# Mutational analysis of a nanobody interface with dTTP/UTP pyrophosphatase

The target is the dTTP/UTP pyrophosphatase of *Veillonella*, modelled with this sequence: MKLYLASGSPRRRELLDQLAIPFTVVKSTYEEHNEQYESPYELVEQQALGKALEAVLPEITANETPYVVLGADTIVVHRNHKLGKPANEIEAKTMLQELSGEYHEVVTGVALCRYEGAHQLVSQKVFHVRTKVYFFPLSDKEIIDYVATGEPLDKAGAYGIQGKGAYLVKGIEGSYTNVVGLPVEMVARELTQW

The binder starts as this nanobody: QWQLVESGGGLVQAGGSLRLSCTASGFTFRRNYMGWYRQTAGNEREWVALITYSGITTYADSVKGRFTISRDNAKNTVYLQMNSLKPEDTAVYYCTANVRPPGSPIRELYWGQGTPVTVSS

Co-folded model of the target and the binder:
């Protein structure tokens, strides 16, 4: 079954590659609605589904069916607030100070849209995955040193669990790959059970 | 057990309007995403509109500004108001629901039988 990934995320591509899942990357025209009042769990599900539904697909021939389009959306939530990517090093330090010694959630929405026959949508699976991430209490020096690596600036919540950010994380409850960018073990299982 | 029943389709002149309705039974309507899809000649089925249980709406680019999805939870009904209709809107329109089966964390897509819409030039 052919898979189209409606995401530009390098981390999501890497995770699919780790499980030897073949895929083709496509763009999506979906416009995000981050200012909506919906719960964070419903928000990521809707945005994942919208990205999949608005994927720009190549011409599909009969030999390329069935196929699945995968959409995903990931947010970091602390004390009911969404944490985005920091705009600069000062904001990165502030985010890490906020997360220090506490837990937060990484929440990913996943949408799988299955097509059979040329362009005939037949089924969908839409869900979210939550992972609790616990930080050690962080000293000012630890925060300054991590921010100086440059790793925080392109990551929601100002950190990545891989690489140098591994030092910050005391533990997790739930899916590790979800924290990286996609709960790929759940995606693989849902694709196999289809 | 689960049913989605569409109505309101028909023949209309280009530039005209139609309002489609879909009444749901057999599941808890207010907790589920509802949507509309259409299938044109050539067996291509495309998404049209989605409304979440909290009322957030999303539309395909081809219908933005012309179509409006809405819901009435008291009547277990979702609507599609179609304005400024074009001949290319001619299709069978399907009501859909993204429903979590009992005990499942996963929403799955369910389909109605469809209501045909013909837009003449």
């Amino acid at each position: 079954m052919k898979l189209y990934l409606a995401s530009g995320s390098p981390r999501r591509r890497e995770l699919l590659d780790q499980l030897a899942i073949p895929f083709t990357v496509v763009k999506s025209t979906y416009e995000e609605h981050n200012e909506q009042y919906e719960s964070p769990y419903e928000l990521v599900e809707q945005q994942a589904l919208g990205k999949a539904l608005e994927a720009v697909l190549p011409e599909i021939t009969a030999n390329e069916t069935p196929y699945v389009v995968l959409g995903a959306d990931t947010i970091v939530v602390h004390r009911n607030h969404k944490l985005g990517k920091p705009a600069n090093e000062i904001e990165a330090k502030t985010m890490l100070q906020e997360l220090s010694g506490e837990y937060h959630e990484v929440v990913t929405g996943v949408a799988l849209c299955r097509y059979e026959g040329a362009h005939q949508l037949v089924s969908q699976k839409v869900f979210h995955v939550r992972t609790k991430v616990y930080f050690f209490p962080l000293s000012d020096k630890e925060i300054i040193d991590y921010v100086a690596t440059g790793e925080p600036l392109d990551k929601a919540g100002a950190y990545g669990i891989q690489g140098k950010g591994a030092y910050l994380v005391k533990g997790i409850e739930g899916s590790y790959t979800n924290v990286v960018g996609l709960p790929v073990e759940m995606v693989a299982r849902e694709l196999t059970q289809w | 057990q689960w049913q989605l029943v569409e109505s309101g389709g028909g023949l209309v002149q280009a530039g005209g309007s139609l309002r489609l309705s879909c009444t749901a039974s057999g599941f808890t309507f207010r907790r589920n995403y509802m949507g509309w899809y259409r299938q044109t000649a050539g067996n291509e089925r495309e998404w049209v509109a989605l409304i979440t249980y909290s009322g957030i709406t999303t539309y395909a680019d081809s219908v933005k500004g012309r179509f409006t999805i809405s819901r009435d939870n008291a009547k277990n009904t979702v609507y599609l108001q179609m304005n400024s209709l074009k001949p290319e809107d001619t299709a069978v329109y399907y009501c859909t629901a993204n429903v979590r089966p009992p005990g499942s964390p996963i929403r799955e897509l369910y389909w109605g039988q469809g209501t045909p819409v013909t837009v003449s030039s």

The site spans a helical face of the target, bearing Glu42, Glu45, Gln46 and Leu49, and a strand running from Gln120 to His128. The nanobody's CDR1 and CDR2 loops face the helix, while CDR3 and the framework reach both surfaces. Numbering is sequential along each chain and follows no antibody scheme.

All structures and changes in binding described here are predictions, not measurements. Mutations are always in the binder, and each mutant is compared with its parent, the best design so far.

## CDR3 and the acidic helix

Changing tyrosine 53 to arginine, isoleucine 106 to methionine and arginine 107 to asparagine is expected to hurt badly. The mutant cannot be placed reliably on the target. In the parent, Arg107 forms a salt bridge with target Glu45 and a backbone hydrogen bond with target Val126. Short, neutral asparagine cannot replace that bridge, although the other mutations may share the blame.

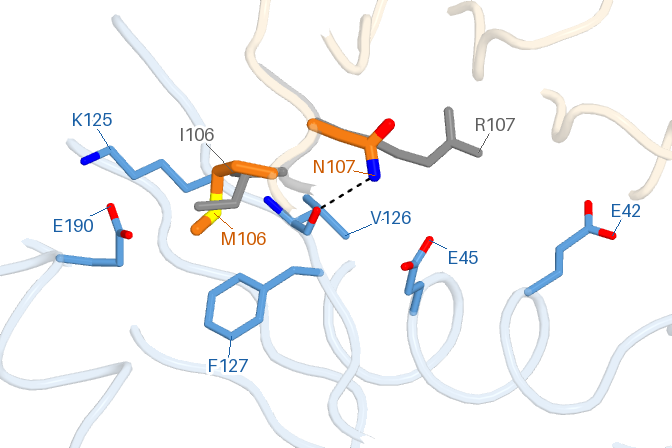
Arginine 107 to asparagine and isoleucine 106 to methionine, with old side chains gray, new ones orange, and target residues including Glu45, Val126 and Phe127 blue. In every panel, a dashed line is a polar contact in that particular model; the description keeps to bonds found in a majority of the models.

With asparagine 98 to serine and isoleucine 106 to valine, the nanobody is predicted to bind more weakly. Both side chains shorten: Ser98 loses the hydrogen bond to target Gln124, and Val106 still touches target Lys125 and Phe127 but not Glu190. Either loss could matter.

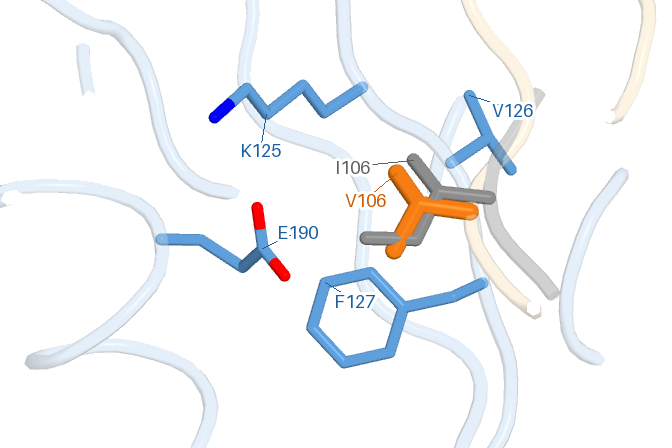
Isoleucine 106 to valine, beside target Lys125, Phe127 and Glu190.

A mutant combining arginine 100 to lysine, isoleucine 106 to leucine and arginine 107 to methionine is far inferior by the score. No dependable binding mode emerges. Both parental arginines pair with target Glu45, so disturbing them together plausibly unmoors CDR3.

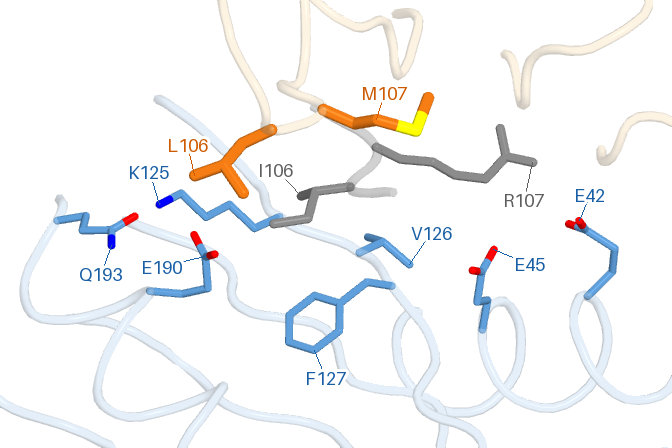
Arginine 107 to methionine and isoleucine 106 to leucine, overlaid on the parent's pose near target Glu45, Val126 and Phe127.

Tyrosine 33 to histidine, with threonine 57 to histidine, is expected to hurt. Tyr33 hydrogen-bonds to target Glu45 and Thr57 grazes target Gln46, whereas neither histidine holds a steady contact. The shorter ring at 33 probably cannot reach the carboxylate.

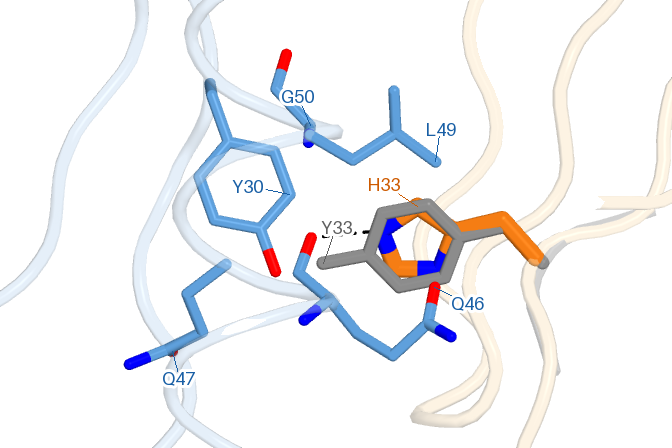
Tyrosine 33 to histidine, with the parent overlaid on the new pose near target Tyr30, Gln46 and Leu49.

## CDR1 and CDR2 on the helical face

On its own, tyrosine 53 to phenylalanine is expected to help, and this mutant becomes the parent. The ring still rests against target Glu42, so the hydroxyl appears dispensable. Binder Thr52 gains a hydrogen bond to target Gln46, and binder Arg45 meets target Gln120, suggesting a small resettling.

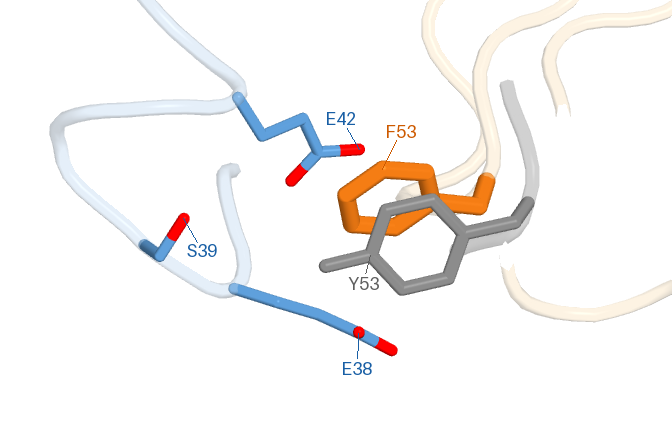
Tyrosine 53 to phenylalanine, near target Glu38, Ser39 and Glu42.

Threonine 52 to asparagine and phenylalanine 53 to asparagine give a mutant predicted to bind more tightly, and both are carried forward. Asn52 keeps the hydrogen bond to target Gln46 but drops the one to Glu42, which Asn53 now supplies. An amide may suit this carboxylate better than a nonpolar ring does. Binder Ile56 also shifts from target Gln46 to target Tyr37.

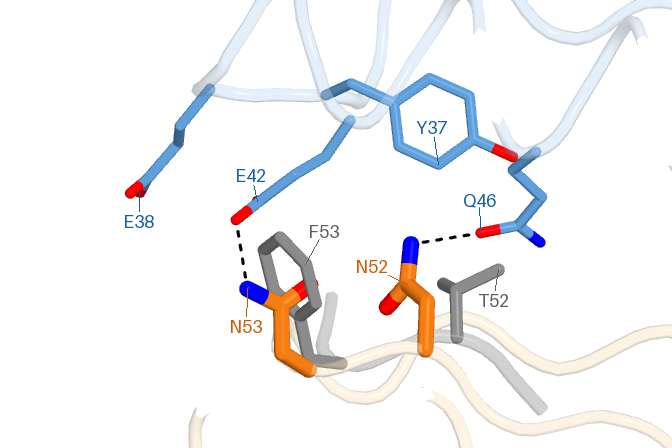
Threonine 52 and phenylalanine 53 to asparagine, facing target Tyr37, Glu42 and Gln46.

Tyrosine 33 to arginine, asparagine 53 to lysine and threonine 58 to glutamine leave predicted binding about the same, so the parent stays. Arg33 forms a salt bridge with target Glu45 and Gln58 keeps a hydrogen bond to target Gln46, but Lys53 loses the one to target Glu42. Gains and losses may cancel.

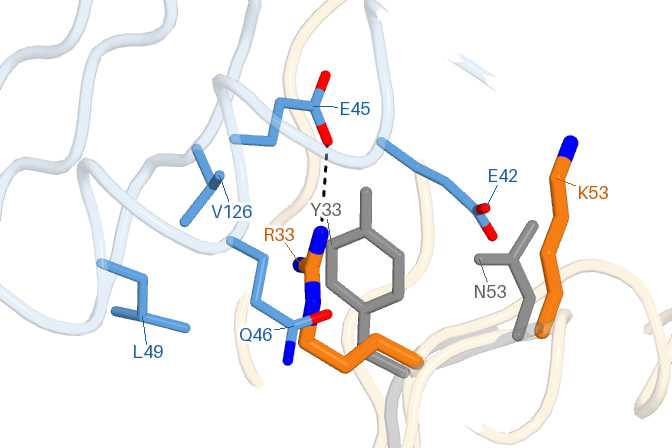
Tyrosine 33 to arginine and asparagine 53 to lysine, near target Glu42, Glu45 and Gln46.

The pairing of tyrosine 33 to lysine with asparagine 52 to tryptophan is inferior by the score. Lys33 lies against target Leu49 instead of bonding to Glu45. Trp52 preserves the hydrogen bond to target Gln46, but neighbouring Asn53 loses its packing against target Glu42, perhaps displaced by the bulky ring.

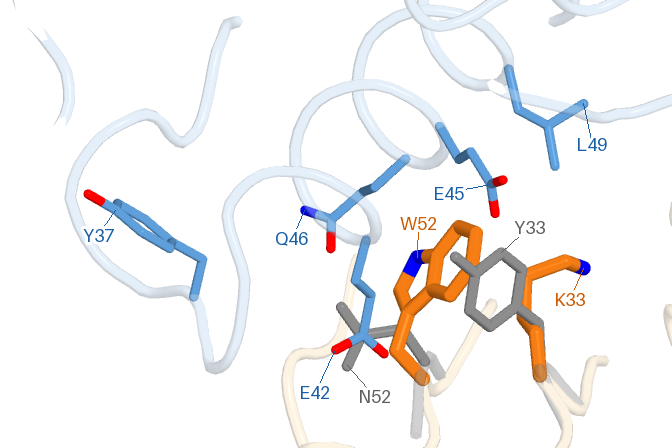
Asparagine 52 to tryptophan and tyrosine 33 to lysine, among target Glu42, Glu45, Gln46 and Leu49.

## CDR3 along the target strand

Proline 105 to alanine, arginine 107 to lysine and leucine 109 to tyrosine are together expected to hurt severely. The complex loses any well-defined arrangement. Parental Pro105 only skims the target, while Leu109 leans on target Gln124. Lysine retains the charge at 107, so arginine's reach and forked hydrogen-bonding group may matter, though the ring at 109 could also be responsible.

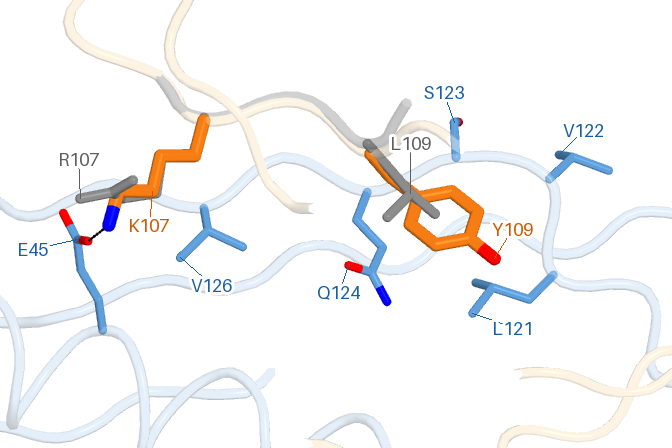
Arginine 107 to lysine and leucine 109 to tyrosine, near target Glu45, Gln124 and Val126.

After isoleucine 106 to proline and arginine 107 to leucine, the nanobody is predicted to bind far more weakly. Its placement is again uncertain. Leucine cannot pair with target Glu45, and proline may distort the backbone that meets target Val126.

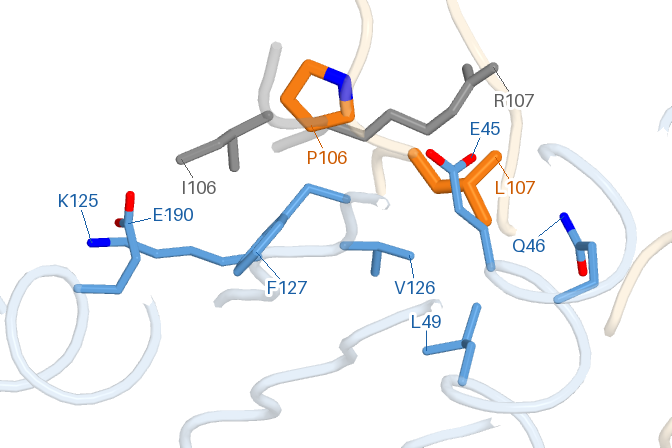
Arginine 107 to leucine and isoleucine 106 to proline, near target Glu45, Val126 and Phe127.

Leucine 50 to isoleucine, tyrosine 59 to histidine and leucine 109 to aspartate make a mutant far inferior by the score. Positions 50 and 59 have little contact before or after. Asp109 trades packing against target Gln124 for a hydrogen bond to its backbone, which may not repay stripping water from a charge. Binder Glu44 and Arg45 also lose contacts with target His119.

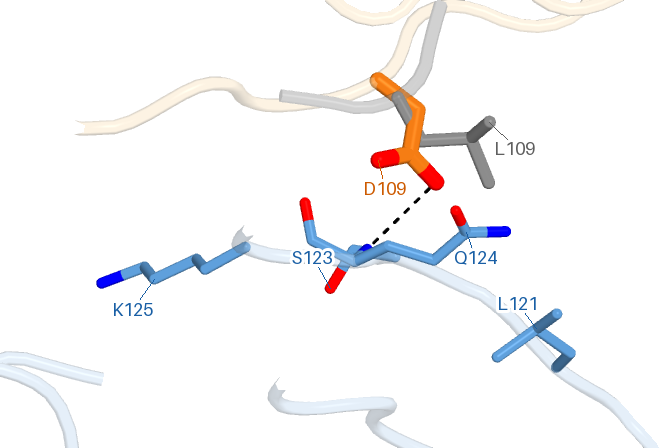
Leucine 109 to aspartate, beside target Leu121, Ser123 and Gln124.

Combining isoleucine 106 to leucine, arginine 107 to leucine and glutamate 108 to aspartate is expected to hurt greatly. No trustworthy pose results. The changes at 106 and 108 are conservative, which again casts suspicion on losing the bridge from Arg107 to target Glu45.

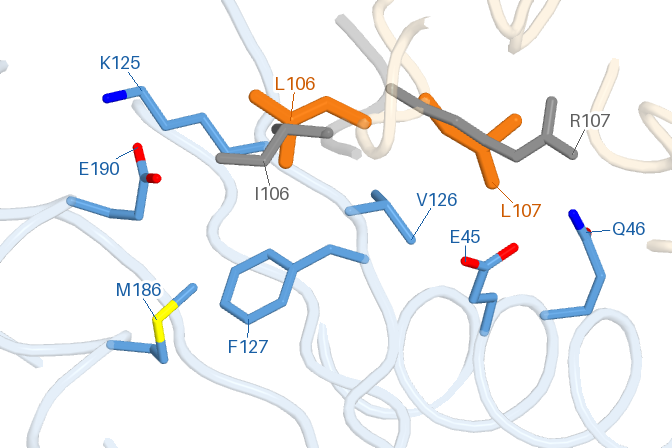
Arginine 107 and isoleucine 106 to leucine, near target Glu45, Val126, Phe127 and Met186.

## The CDR2 rim and the flanks of CDR3

Asparagine 52 to proline, serine 54 to phenylalanine and leucine 109 to isoleucine are together neutral by the score and are not kept. Pro52 gives up the hydrogen bond to target Gln46, but Phe54 supplies one through its backbone and covers target Glu38, Ser39 and Glu42. Ile109 preserves aliphatic packing against target Gln124 and adds Ser123.

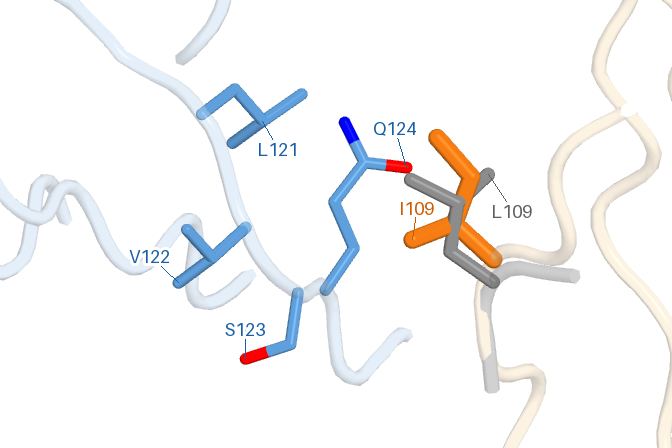
Leucine 109 to isoleucine, against target Ser123 and Gln124.

The mutant carrying isoleucine 56 to valine, tyrosine 59 to arginine and isoleucine 106 to valine is superior by the score and becomes the parent. Val56 touches target Gln36 as well as target Tyr37, Arg59 has no stable partner, and Val106 releases target Met186 and Glu190. These contacts do not clearly explain the gain, and Val106 also occurs in an earlier, inferior mutant.

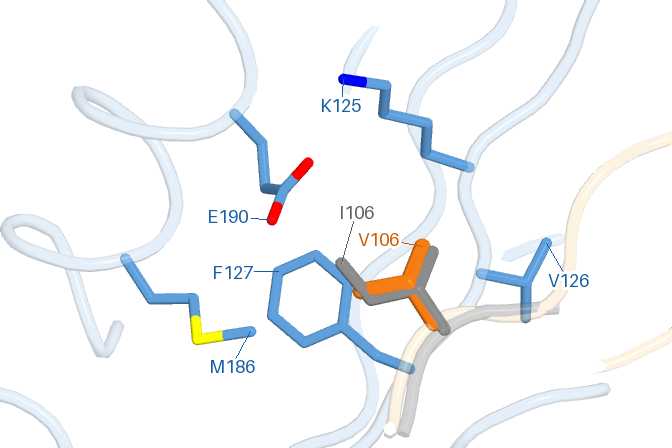
Isoleucine 106 to valine, with target Lys125, Phe127, Met186 and Glu190.

With only leucine 109 to phenylalanine, the nanobody is predicted to bind much more weakly. The ring keeps target Ser123 and Gln124 and adds Leu121, yet binder Leu50 loses target Gln46 and binder Val56 loses target Gln36. Extra bulk at the strand may tilt CDR2 away from the helical face.

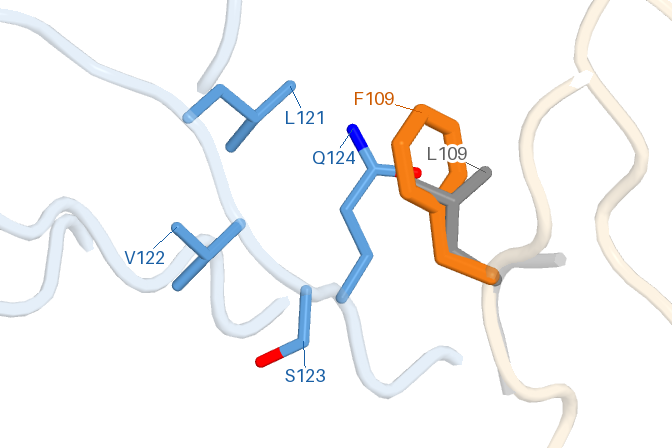
Leucine 109 to phenylalanine, beside target Leu121, Ser123 and Gln124.

Arginine 100 to tyrosine, with leucine 109 to serine, is expected to hurt sharply. Tyr100 merely brushes target Glu45, where arginine makes a salt bridge. Ser109 gains hydrogen bonds to the backbone of target Gln124, but these apparently cannot offset the lost charge pair, the smaller nonpolar surface, or both.

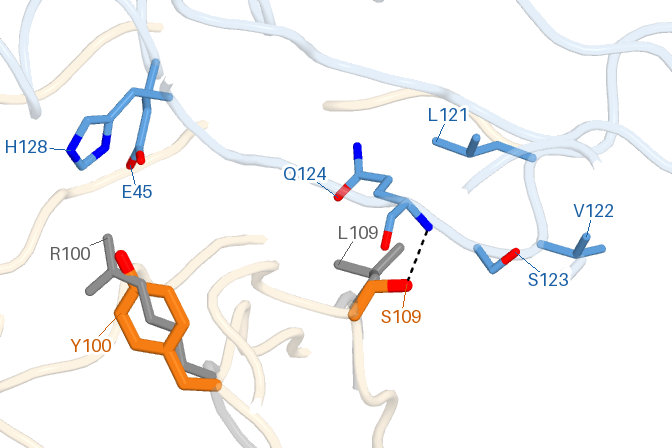
Leucine 109 to serine and arginine 100 to tyrosine, near target Glu45, Ser123 and Gln124.

## The interface as a whole

The best design carries Asn52, Asn53, Val56, Arg59 and Val106, and is predicted to bind far more tightly than the starting nanobody, through a confidently modelled interface.

Its sequence is: QWQLVESGGGLVQAGGSLRLSCTASGFTFRRNYMGWYRQTAGNEREWVALINNSGVTTRADSVKGRFTISRDNAKNTVYLQMNSLKPEDTAVYYCTANVRPPGSPVRELYWGQGTPVTVSS

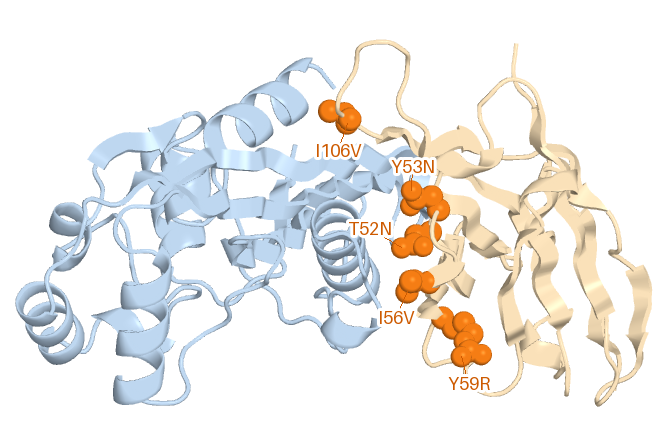
The final complex, with the target pale blue, the binder pale orange and side chains that differ from the start as orange spheres.

Above all, the predictions favor arginines at binder positions 100 and 107, paired with target Glu45 and supported by a far-reaching hydrogen-bond donor such as Tyr33. Every mutant lacking Arg107 loses a reliable pose, although none changes it alone. In CDR2 they favor compact amides at 52 and 53, bonded to target Gln46 and Glu42, with valine accommodated at 56.

Along the strand, the favored binder keeps Asn98 bonded to target Gln124, a branched aliphatic residue at 106, and leucine or possibly isoleucine at 109, while its framework holds target His119 and Leu121. The predictions argue most directly against phenylalanine at 109. On the evidence of combined mutations, they also discourage aspartate or serine there, histidine or lysine at 33, and replacement of either CDR3 arginine.